Designing a nanobody against a bacterial DUF1858 protein

How does a binder cover exposed hydrophobic side chains while also satisfying the charged and polar groups beside them? This site on a bacterial DUF1858 domain-containing protein poses that problem, mixing methionine, leucine and proline with acids, amides and a lysine.

Target sequence: MQEPGETQPETSGTNKVNITKEMTTGEVTEKYPATREVFSKHFGKSCFDCPAFGTEDVNLACMMHNTDVEMFVSELIEAAQKELDSKAS

Starting nanobody (VHH): QVQLQESGGGLVQPGGSLRLSCAASGSIPKFNLMGWYRQDPGKGRELVALINIYGYTRYAGSVKGRFTISRDNAKNTVYLEMSSLKPEDTAVYYCNAVARESGGSYEEFWGQGTQVTVSS

Structure prediction before any mutation:
């Protein structure tokens, strides 16, 4: 799997999703539109009606919605990666 | 540094009301989020209510319509007005506040808790 002294998996390295809990909800959904379904699933569809949506980071939004941030970021990455993989095919 | 002090807990009959207060003191930062959690003996701590710096609120389903969270930013104080209290609301209630550090992460602050007992 790994080469000595390097991080990493056997991926191609071209379709890399970059989502962290420090990114704003707006940055995440704008860069990776498929992540909107993850927000809707965990926060409810009405979360997009909140005037603060898009301006708070993912970490704070998860605190507000009593959602585990590591699980949530993992789901965001999965949705974004799925979308990128389907377009690259 | 920052201390959170709850008050207003006590013994009350079913159907009664209580108002919890939580005041911050010390080197008080700007709190992005304030809230209340509660814990039964032998169980995990559960969310009761949250209020963000803009005044938007979120409630646990079991308390919605009976409890009201509010905050006074000038006094750095968060309140929980509890009405129509039930025995199931018996718990230790903890004040929580969240502030952004200069390094970009968040720091959580917790009070020591105040007992609410609803019993006939």
């Amino acid at each position: 799997m790994q080469e000595p002294g390097e991080t990493q998996p056997e991926t191609s390295g071209t379709n890399k999703v970059n989502i962290t809990k420090e990114m704003t909800t707006g940055e995440v959904t704008e860069k990776y539109p498929a992540t909107r379904e993850v927000f809707s699933k965990h926060f409810g569809k009405s979360c997009f009606d909140c005037p603060a949506f898009g301006t708070e980071d993912v970490n704070l939004a998860c605190m507000m919605h009593n959602t585990d941030v590591e699980m949530f970021v993992s789901e965001l990455i999965e949705a974004a990666q799925k979308e990128l993989d389907s377009k690259a095919s | 540094q920052v201390q959170l002090q709850e008050s207003g807990g006590g013994l009350v009959q079913p159907g009664g009301s209580l108002r919890l207060s939580c005041a911050a003191s010390g080197s008080i930062p700007k709190f992005n989020l304030m809230g209340w959690y509660r814990q039964d003996p032998g169980k995990g701590r559960e969310l009761v209510a949250l209020i963000n710096i803009y005044g938007y609120t979120r409630y646990a389903g079991s308390v919605k319509g009976r409890f009201t969270i509010s905050r006074d930013n000038a006094k750095n104080t968060v309140y929980l007005e509890m009405s129509s209290l039930k025995p199931e609301d018996t718990a230790v209630y903890y004040c929580n506040a969240v502030a952004r550090e200069s390094g970009g992460s968040y720091e959580e602050f917790w009070g020591q808790g105040t007992q609410v007992t609803v019993s006939s």

All structures and binding effects here are computed, not measured, and may be mistaken. Numbering runs sequentially along each chain, without an antibody scheme. Each variant is made from, and compared with, the working design, meaning the best so far. The starting nanobody has no reliably modelled position on the target.

1. Q: What do E101I and S102R in the binder's CDR3 loop do?

A: Predicted binding is about the same, so neither is kept. The pair removes a negative charge and adds a positive one, but neither new side chain settles against the target.

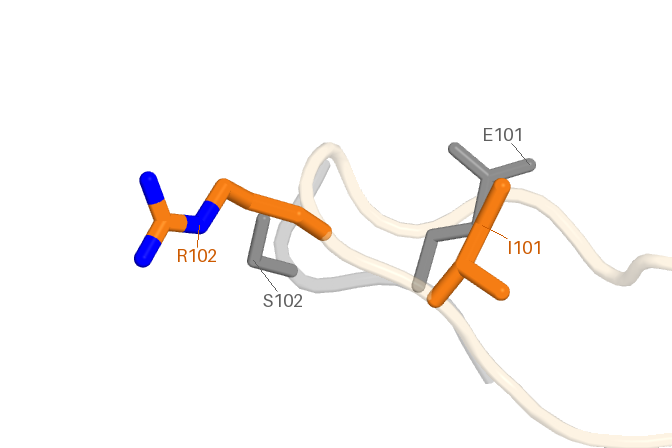
E101I and S102R, with old side chains gray and new ones orange; target residues, blue in other close-ups, are too distant to draw. In every panel, a dashed line is a polar contact in that particular model; the discussion ignores those that don't recur across predictions.

2. Q: How do R100L and Y106V in CDR3 fare?

A: They give a predicted loss and are dropped. Aliphatic groups replace a charge and an aromatic ring, but with neither design placed reliably, contacts cannot explain the result.

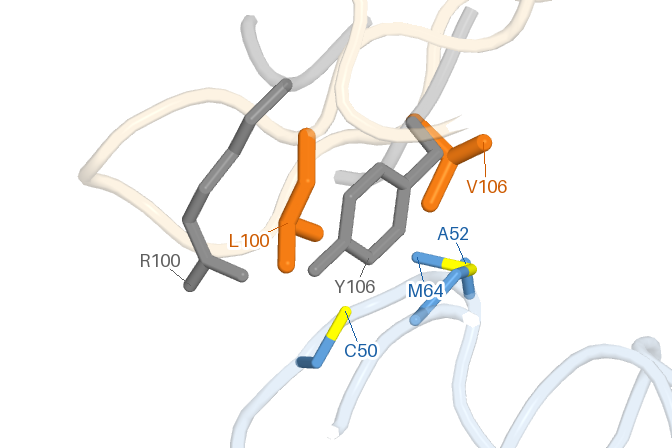
R100L and Y106V with target Cys50, Ala52 and Met64, the old binder overlaid on the new pose.

3. Q: What follows from N32I in CDR1 with Y54R in CDR2?

A: The variant is predicted to bind worse and is set aside. An amide becomes hydrophobic and an aromatic becomes charged, but the binding geometry is too uncertain to assign a cause.

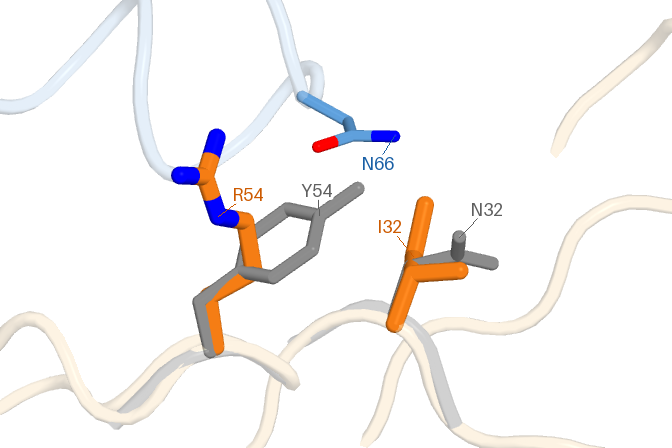
N32I and Y54R with target Asn66, the old binder overlaid on the new pose.

4. Q: What is the effect of L50M in CDR2?

A: The designs are about level by the score, so the binder keeps Leu50. The flexible methionine rests against target Met64, a reasonable hydrophobic pairing that brings no evident advantage.

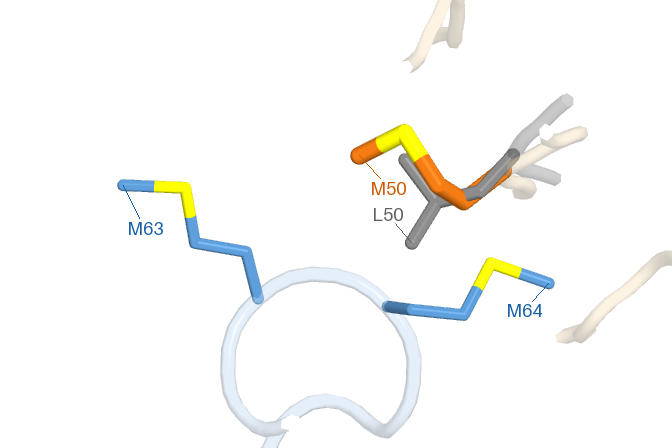
L50M with target Met63 and Met64.

5. Q: What about L50R together with V98S in CDR3?

A: Predicted binding hardly changes, and the starting sequence remains the working design. Both replacements make hydrophobic positions polar, but there is no dependable model of their contacts.

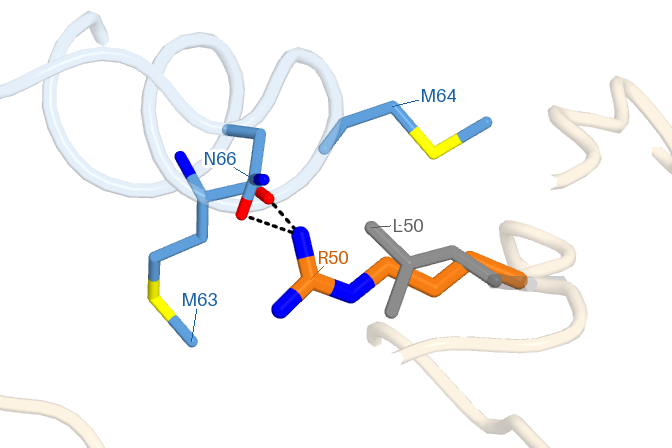
L50R with target Met63, Met64 and Asn66.

6. Q: How does R58N in CDR2 compare?

A: It is a predicted gain and enters the working design. The nanobody now takes a definite position, with its Asn58 hydrogen-bonded to the backbone of target Met64. A short, neutral amide probably fits this spot more easily than a long, charged arginine.

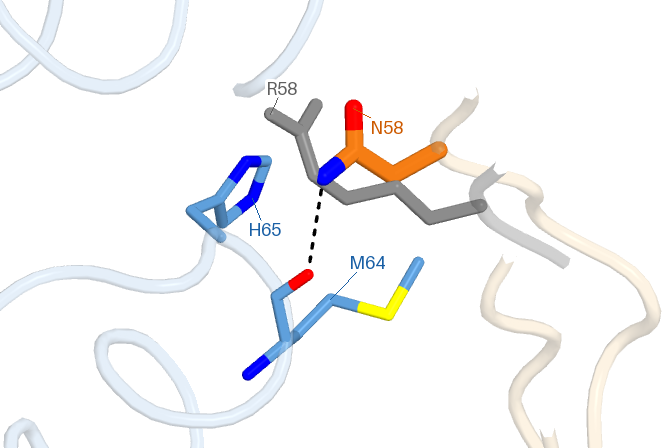
R58N with target Met64 and His65.

7. Q: What does Y56L in CDR2 do?

A: It is predicted to destabilize the complex, so tyrosine stays. Binder Tyr56 lies against target Cys50 and Met64, whereas leucine reaches only Met64. The broad ring seems to span a surface that the smaller side chain cannot.

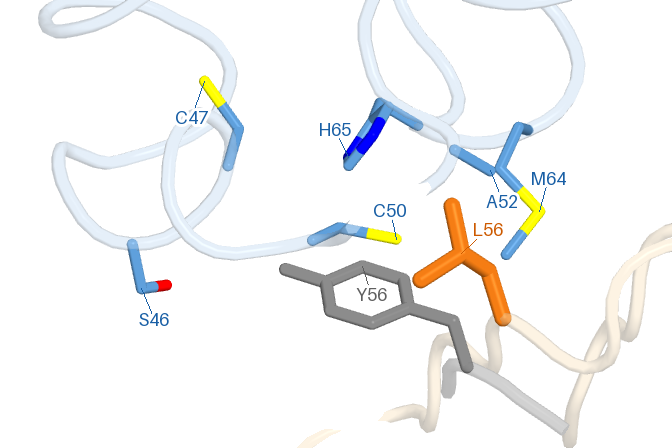
Y56L with target residues including Cys50, Ala52 and Met64.

8. Q: What happens with G103P and S105Y in CDR3?

A: The variant is predicted to bind better, and both replacements are carried forward. Neither old residue had a lasting contact. Now binder Pro103 grazes target Glu22 and Asp57, while Tyr105 lies against target Lys21 and Glu22 and hydrogen-bonds to the latter. Tyrosine suits such neighbors, offering a ring to their carbon chains and a hydroxyl for bonding.

The backbone of binder Gly104 also gains hydrogen bonds to target Asp57 and Asn59, while binder Arg100 loses its salt bridge to that aspartate. This comparison cannot divide the credit between the replacements.

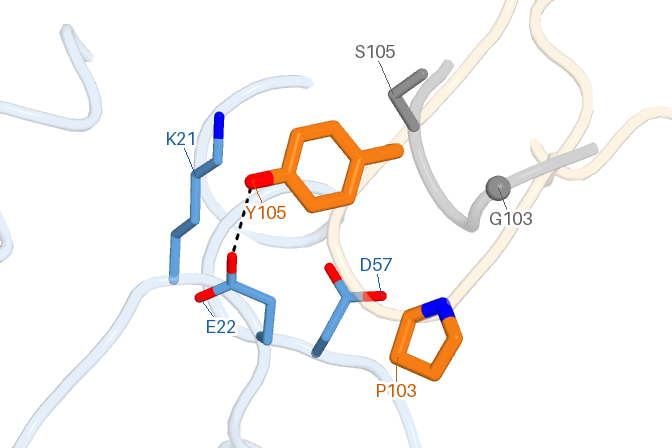
G103P and S105Y with target Lys21, Glu22 and Asp57.

9. Q: How does E108Q in CDR3 fare?

A: Predicted stability is essentially unchanged, and the replacement is not kept. Glutamate had no persistent partner, and its neutral counterpart only brushes target Met63.

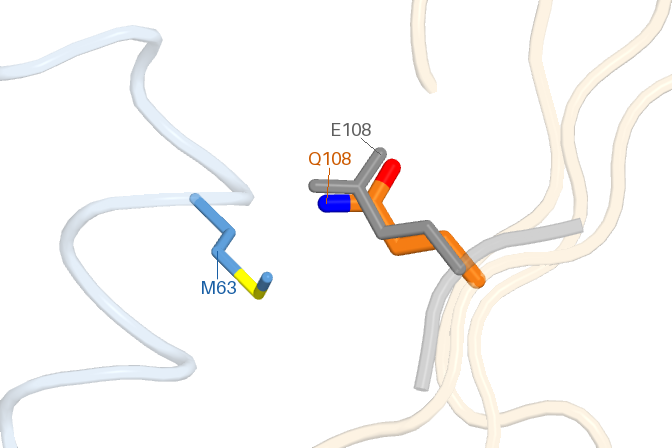
E108Q with target Met63.

10. Q: What comes of P29S and K30T in CDR1 with V98P in CDR3?

A: The result is a large predicted loss, and the working design stands. Binder Pro29 and Lys30 had no regular contacts, and Val98 only skimmed target Met63. The variant cannot be placed reliably, which those sparse contacts do not explain.

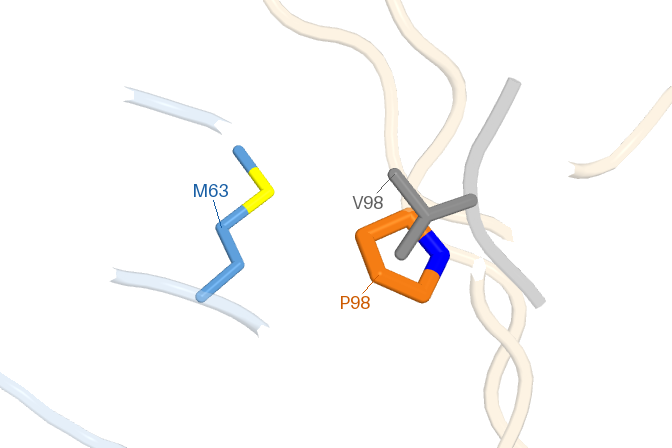
V98P with target Met63, the variant overlaid on the earlier pose.

11. Q: What if P29S and V98P come with E108Q instead?

A: This combination is predicted to stabilize the complex and becomes the working design. Binder Pro98 packs against target Met63 more fully than valine did, Gln108 brushes the same methionine, and Ser29 has no steady partner.

Proline's compact ring plausibly suits this hydrophobic surface, although its effect is not isolated. The contrast with variant 10 suggests that K30T was harmful there, that E108Q helps in this company, or both.

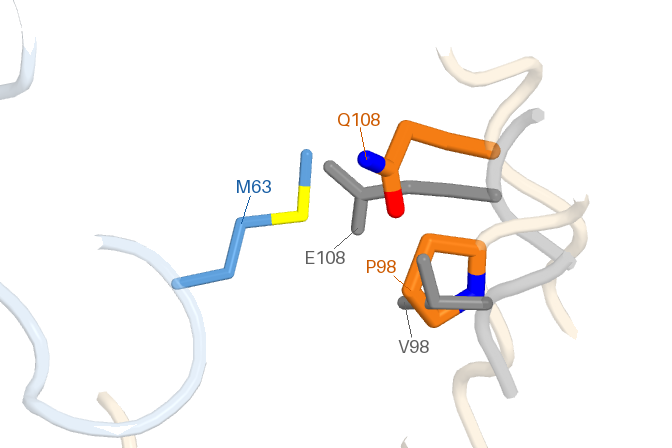
V98P and E108Q with target Met63.

12. Q: How do Y54A and T57R in CDR2 perform with P103D in CDR3?

A: The variant is far inferior by the score and is discarded, its position now uncertain. Alanine removes the ring that covered target Pro51 and Ala52, and arginine replaces a threonine lightly touching target Met64. Aspartate could be repelled by target Glu22 and Asp57, which the proline grazed. Any of these might contribute.

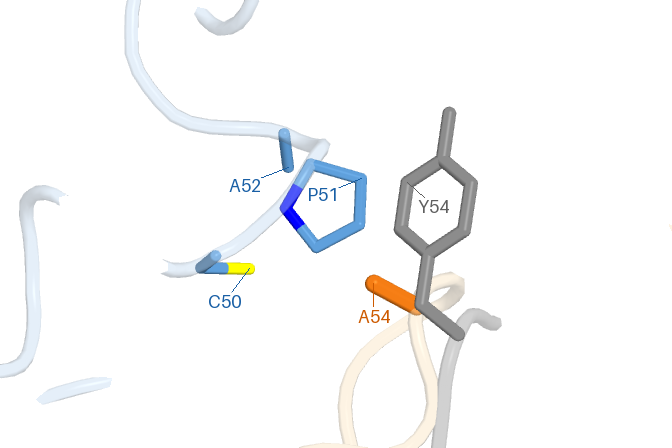
Y54A with target Cys50, Pro51 and Ala52, the variant overlaid on the earlier pose.

13. Q: What does the reversion Y105S do?

A: It brings a predicted loss, so binder Tyr105 stays. Serine retains a hydroxyl but loses both the packing on target Lys21 and Glu22 and the hydrogen bond to Glu22. This single replacement shows that tyrosine contributes in its own right, probably through its reach and ring surface.

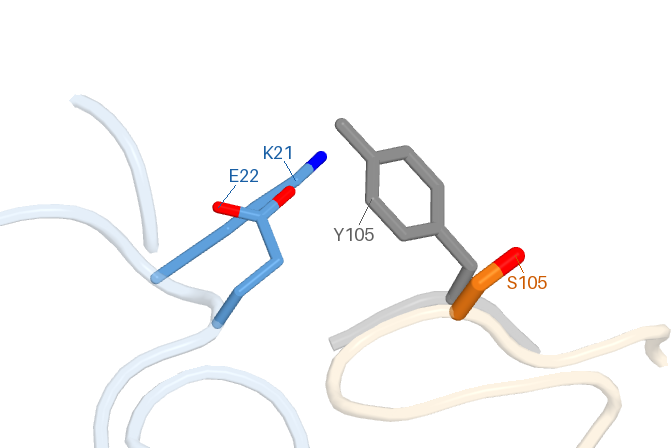
Y105S with target Lys21 and Glu22.

14. Q: What results from N52D in CDR2 with P98V and A99Q in CDR3?

A: The variant is predicted to bind worse and is dropped. Binder Asn52 lightly touched target Cys50, Ala52 and Met64, and aspartate keeps only the last. Valine loosens the contact with target Met63, while binder position 99 stays unengaged. The result fits a benefit from Pro98 without proving one.

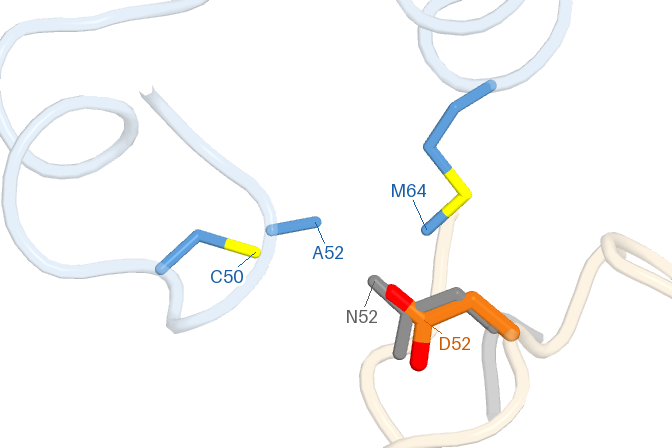
N52D with target Cys50, Ala52 and Met64.

15. Q: How do Y54F, Y56F and P103H compare?

A: They are predicted to destabilize the complex greatly and are rejected, with no trustworthy pose remaining. In the working design, binder Tyr56 rests on target Cys50 and Pro51 and hydrogen-bonds to the backbone of target Asp49. Phenylalanine has no hydroxyl for such a bond. However, the altered ring over target Pro51 and Ala52, or histidine beside target Glu22 and Asp57, could also be responsible.

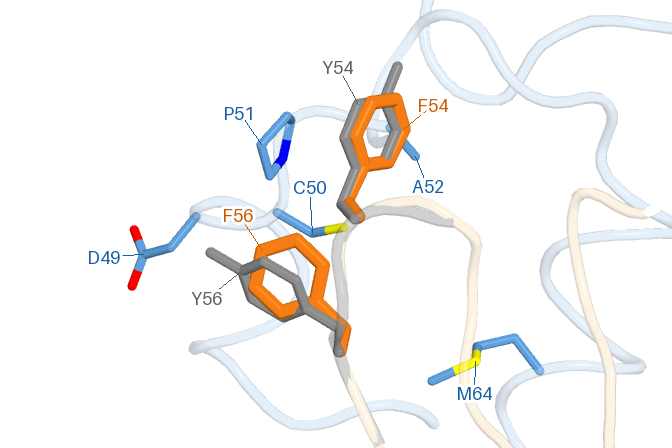
Y54F and Y56F with target Asp49, Cys50, Pro51, Ala52 and Met64, the variant overlaid on the earlier pose.

16. Q: What is the effect of Y56P with G104P?

A: A large predicted loss follows, and neither is kept. The binding position becomes uncertain, and either proline could be the cause. One removes the tyrosine serving target Asp49, Cys50 and Pro51. The other eliminates a backbone NH and restricts the loop where glycine bonded to target Asp57 and Asn59.

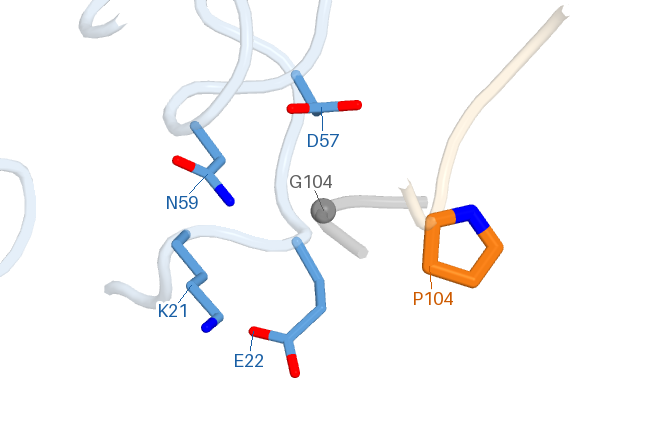
G104P with target Lys21, Glu22, Asp57 and Asn59, the variant overlaid on the earlier pose.

17. Q: What do N32Y in CDR1 and N58E in CDR2 do together?

A: The variant is predicted to bind far worse, so both asparagines stay. Binder Tyr32 keeps the contact with target Leu60, adds target Ala52 and hydrogen-bonds to target Glu56. Binder Glu58 packs against target Met64 and bonds to target His65, but the bond to the Met64 backbone disappears. That loss, or the cost of partly burying a charge, may outweigh the added contacts, though the bulkier tyrosine could also be at fault.

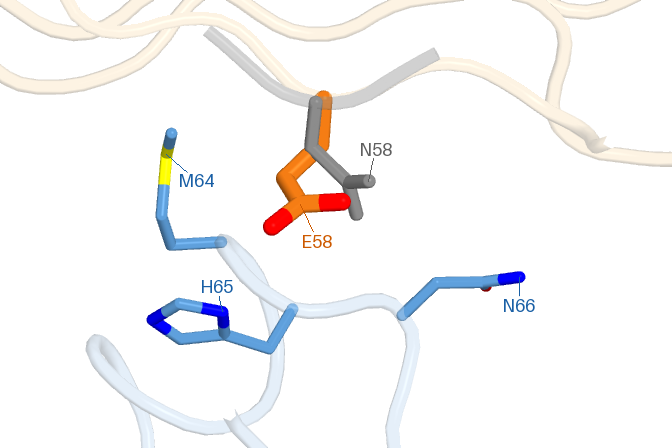
N58E with target Met64, His65 and Asn66.

18. Q: How does P103Y fare alone?

A: By the score it is far inferior, and proline stays. The variant has no reliable placement, although binder Pro103 only grazed target Glu22 and Asp57. Proline may therefore serve mainly to shape the loop, which would also fit the large predicted losses in variants carrying aspartate or histidine here.

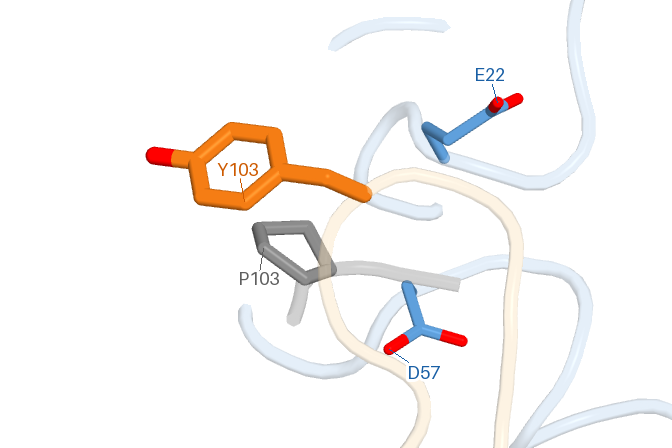
P103Y with target Glu22 and Asp57, the variant overlaid on the earlier pose.

The best design overall is variant 11, carrying P29S, R58N, V98P, G103P, S105Y and E108Q. It is predicted to bind far better than the start, with moderate confidence in its modelled interface.

Final sequence: QVQLQESGGGLVQPGGSLRLSCAASGSISKFNLMGWYRQDPGKGRELVALINIYGYTNYAGSVKGRFTISRDNAKNTVYLEMSSLKPEDTAVYYCNAPARESPGYYEQFWGQGTQVTVSS

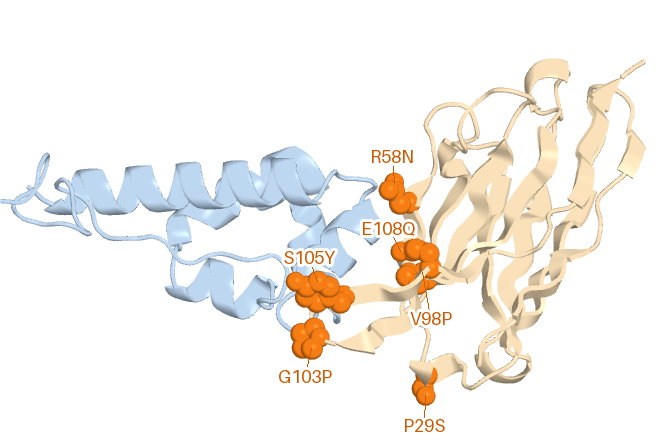
The final complex, with the target pale blue, the binder pale orange and side chains that differ from the start as orange spheres.

What does this target want from a binder? The predictions favor hydrophobic cover for target Leu60, Met63 and Met64, supplied by binder Leu33, Leu50, Pro98 and Tyr106. Binder Asn32 adds packing on target Leu60, and framework Leu47 meets target Asn66.

Around that patch, they favor tyrosines and neutral hydrogen-bonding groups. Binder Tyr54 and Tyr56 cover the target's Cys50 to Ala52 loop, while binder Tyr56 and the short amide Asn58 bond to the target backbone. In CDR3, Tyr105 bonds to target Glu22 and Tyr106 to target Asp57, and proline at 103 probably positions the backbone of Gly104 for target Asp57 and Asn59.

The predictions argue against shrinking binder Tyr56 or Tyr105, replacing Pro103, or restoring arginine at 58. Less directly, from combined replacements, they disfavor glutamate at 58, proline at 104 and giving up Tyr54 or Tyr106.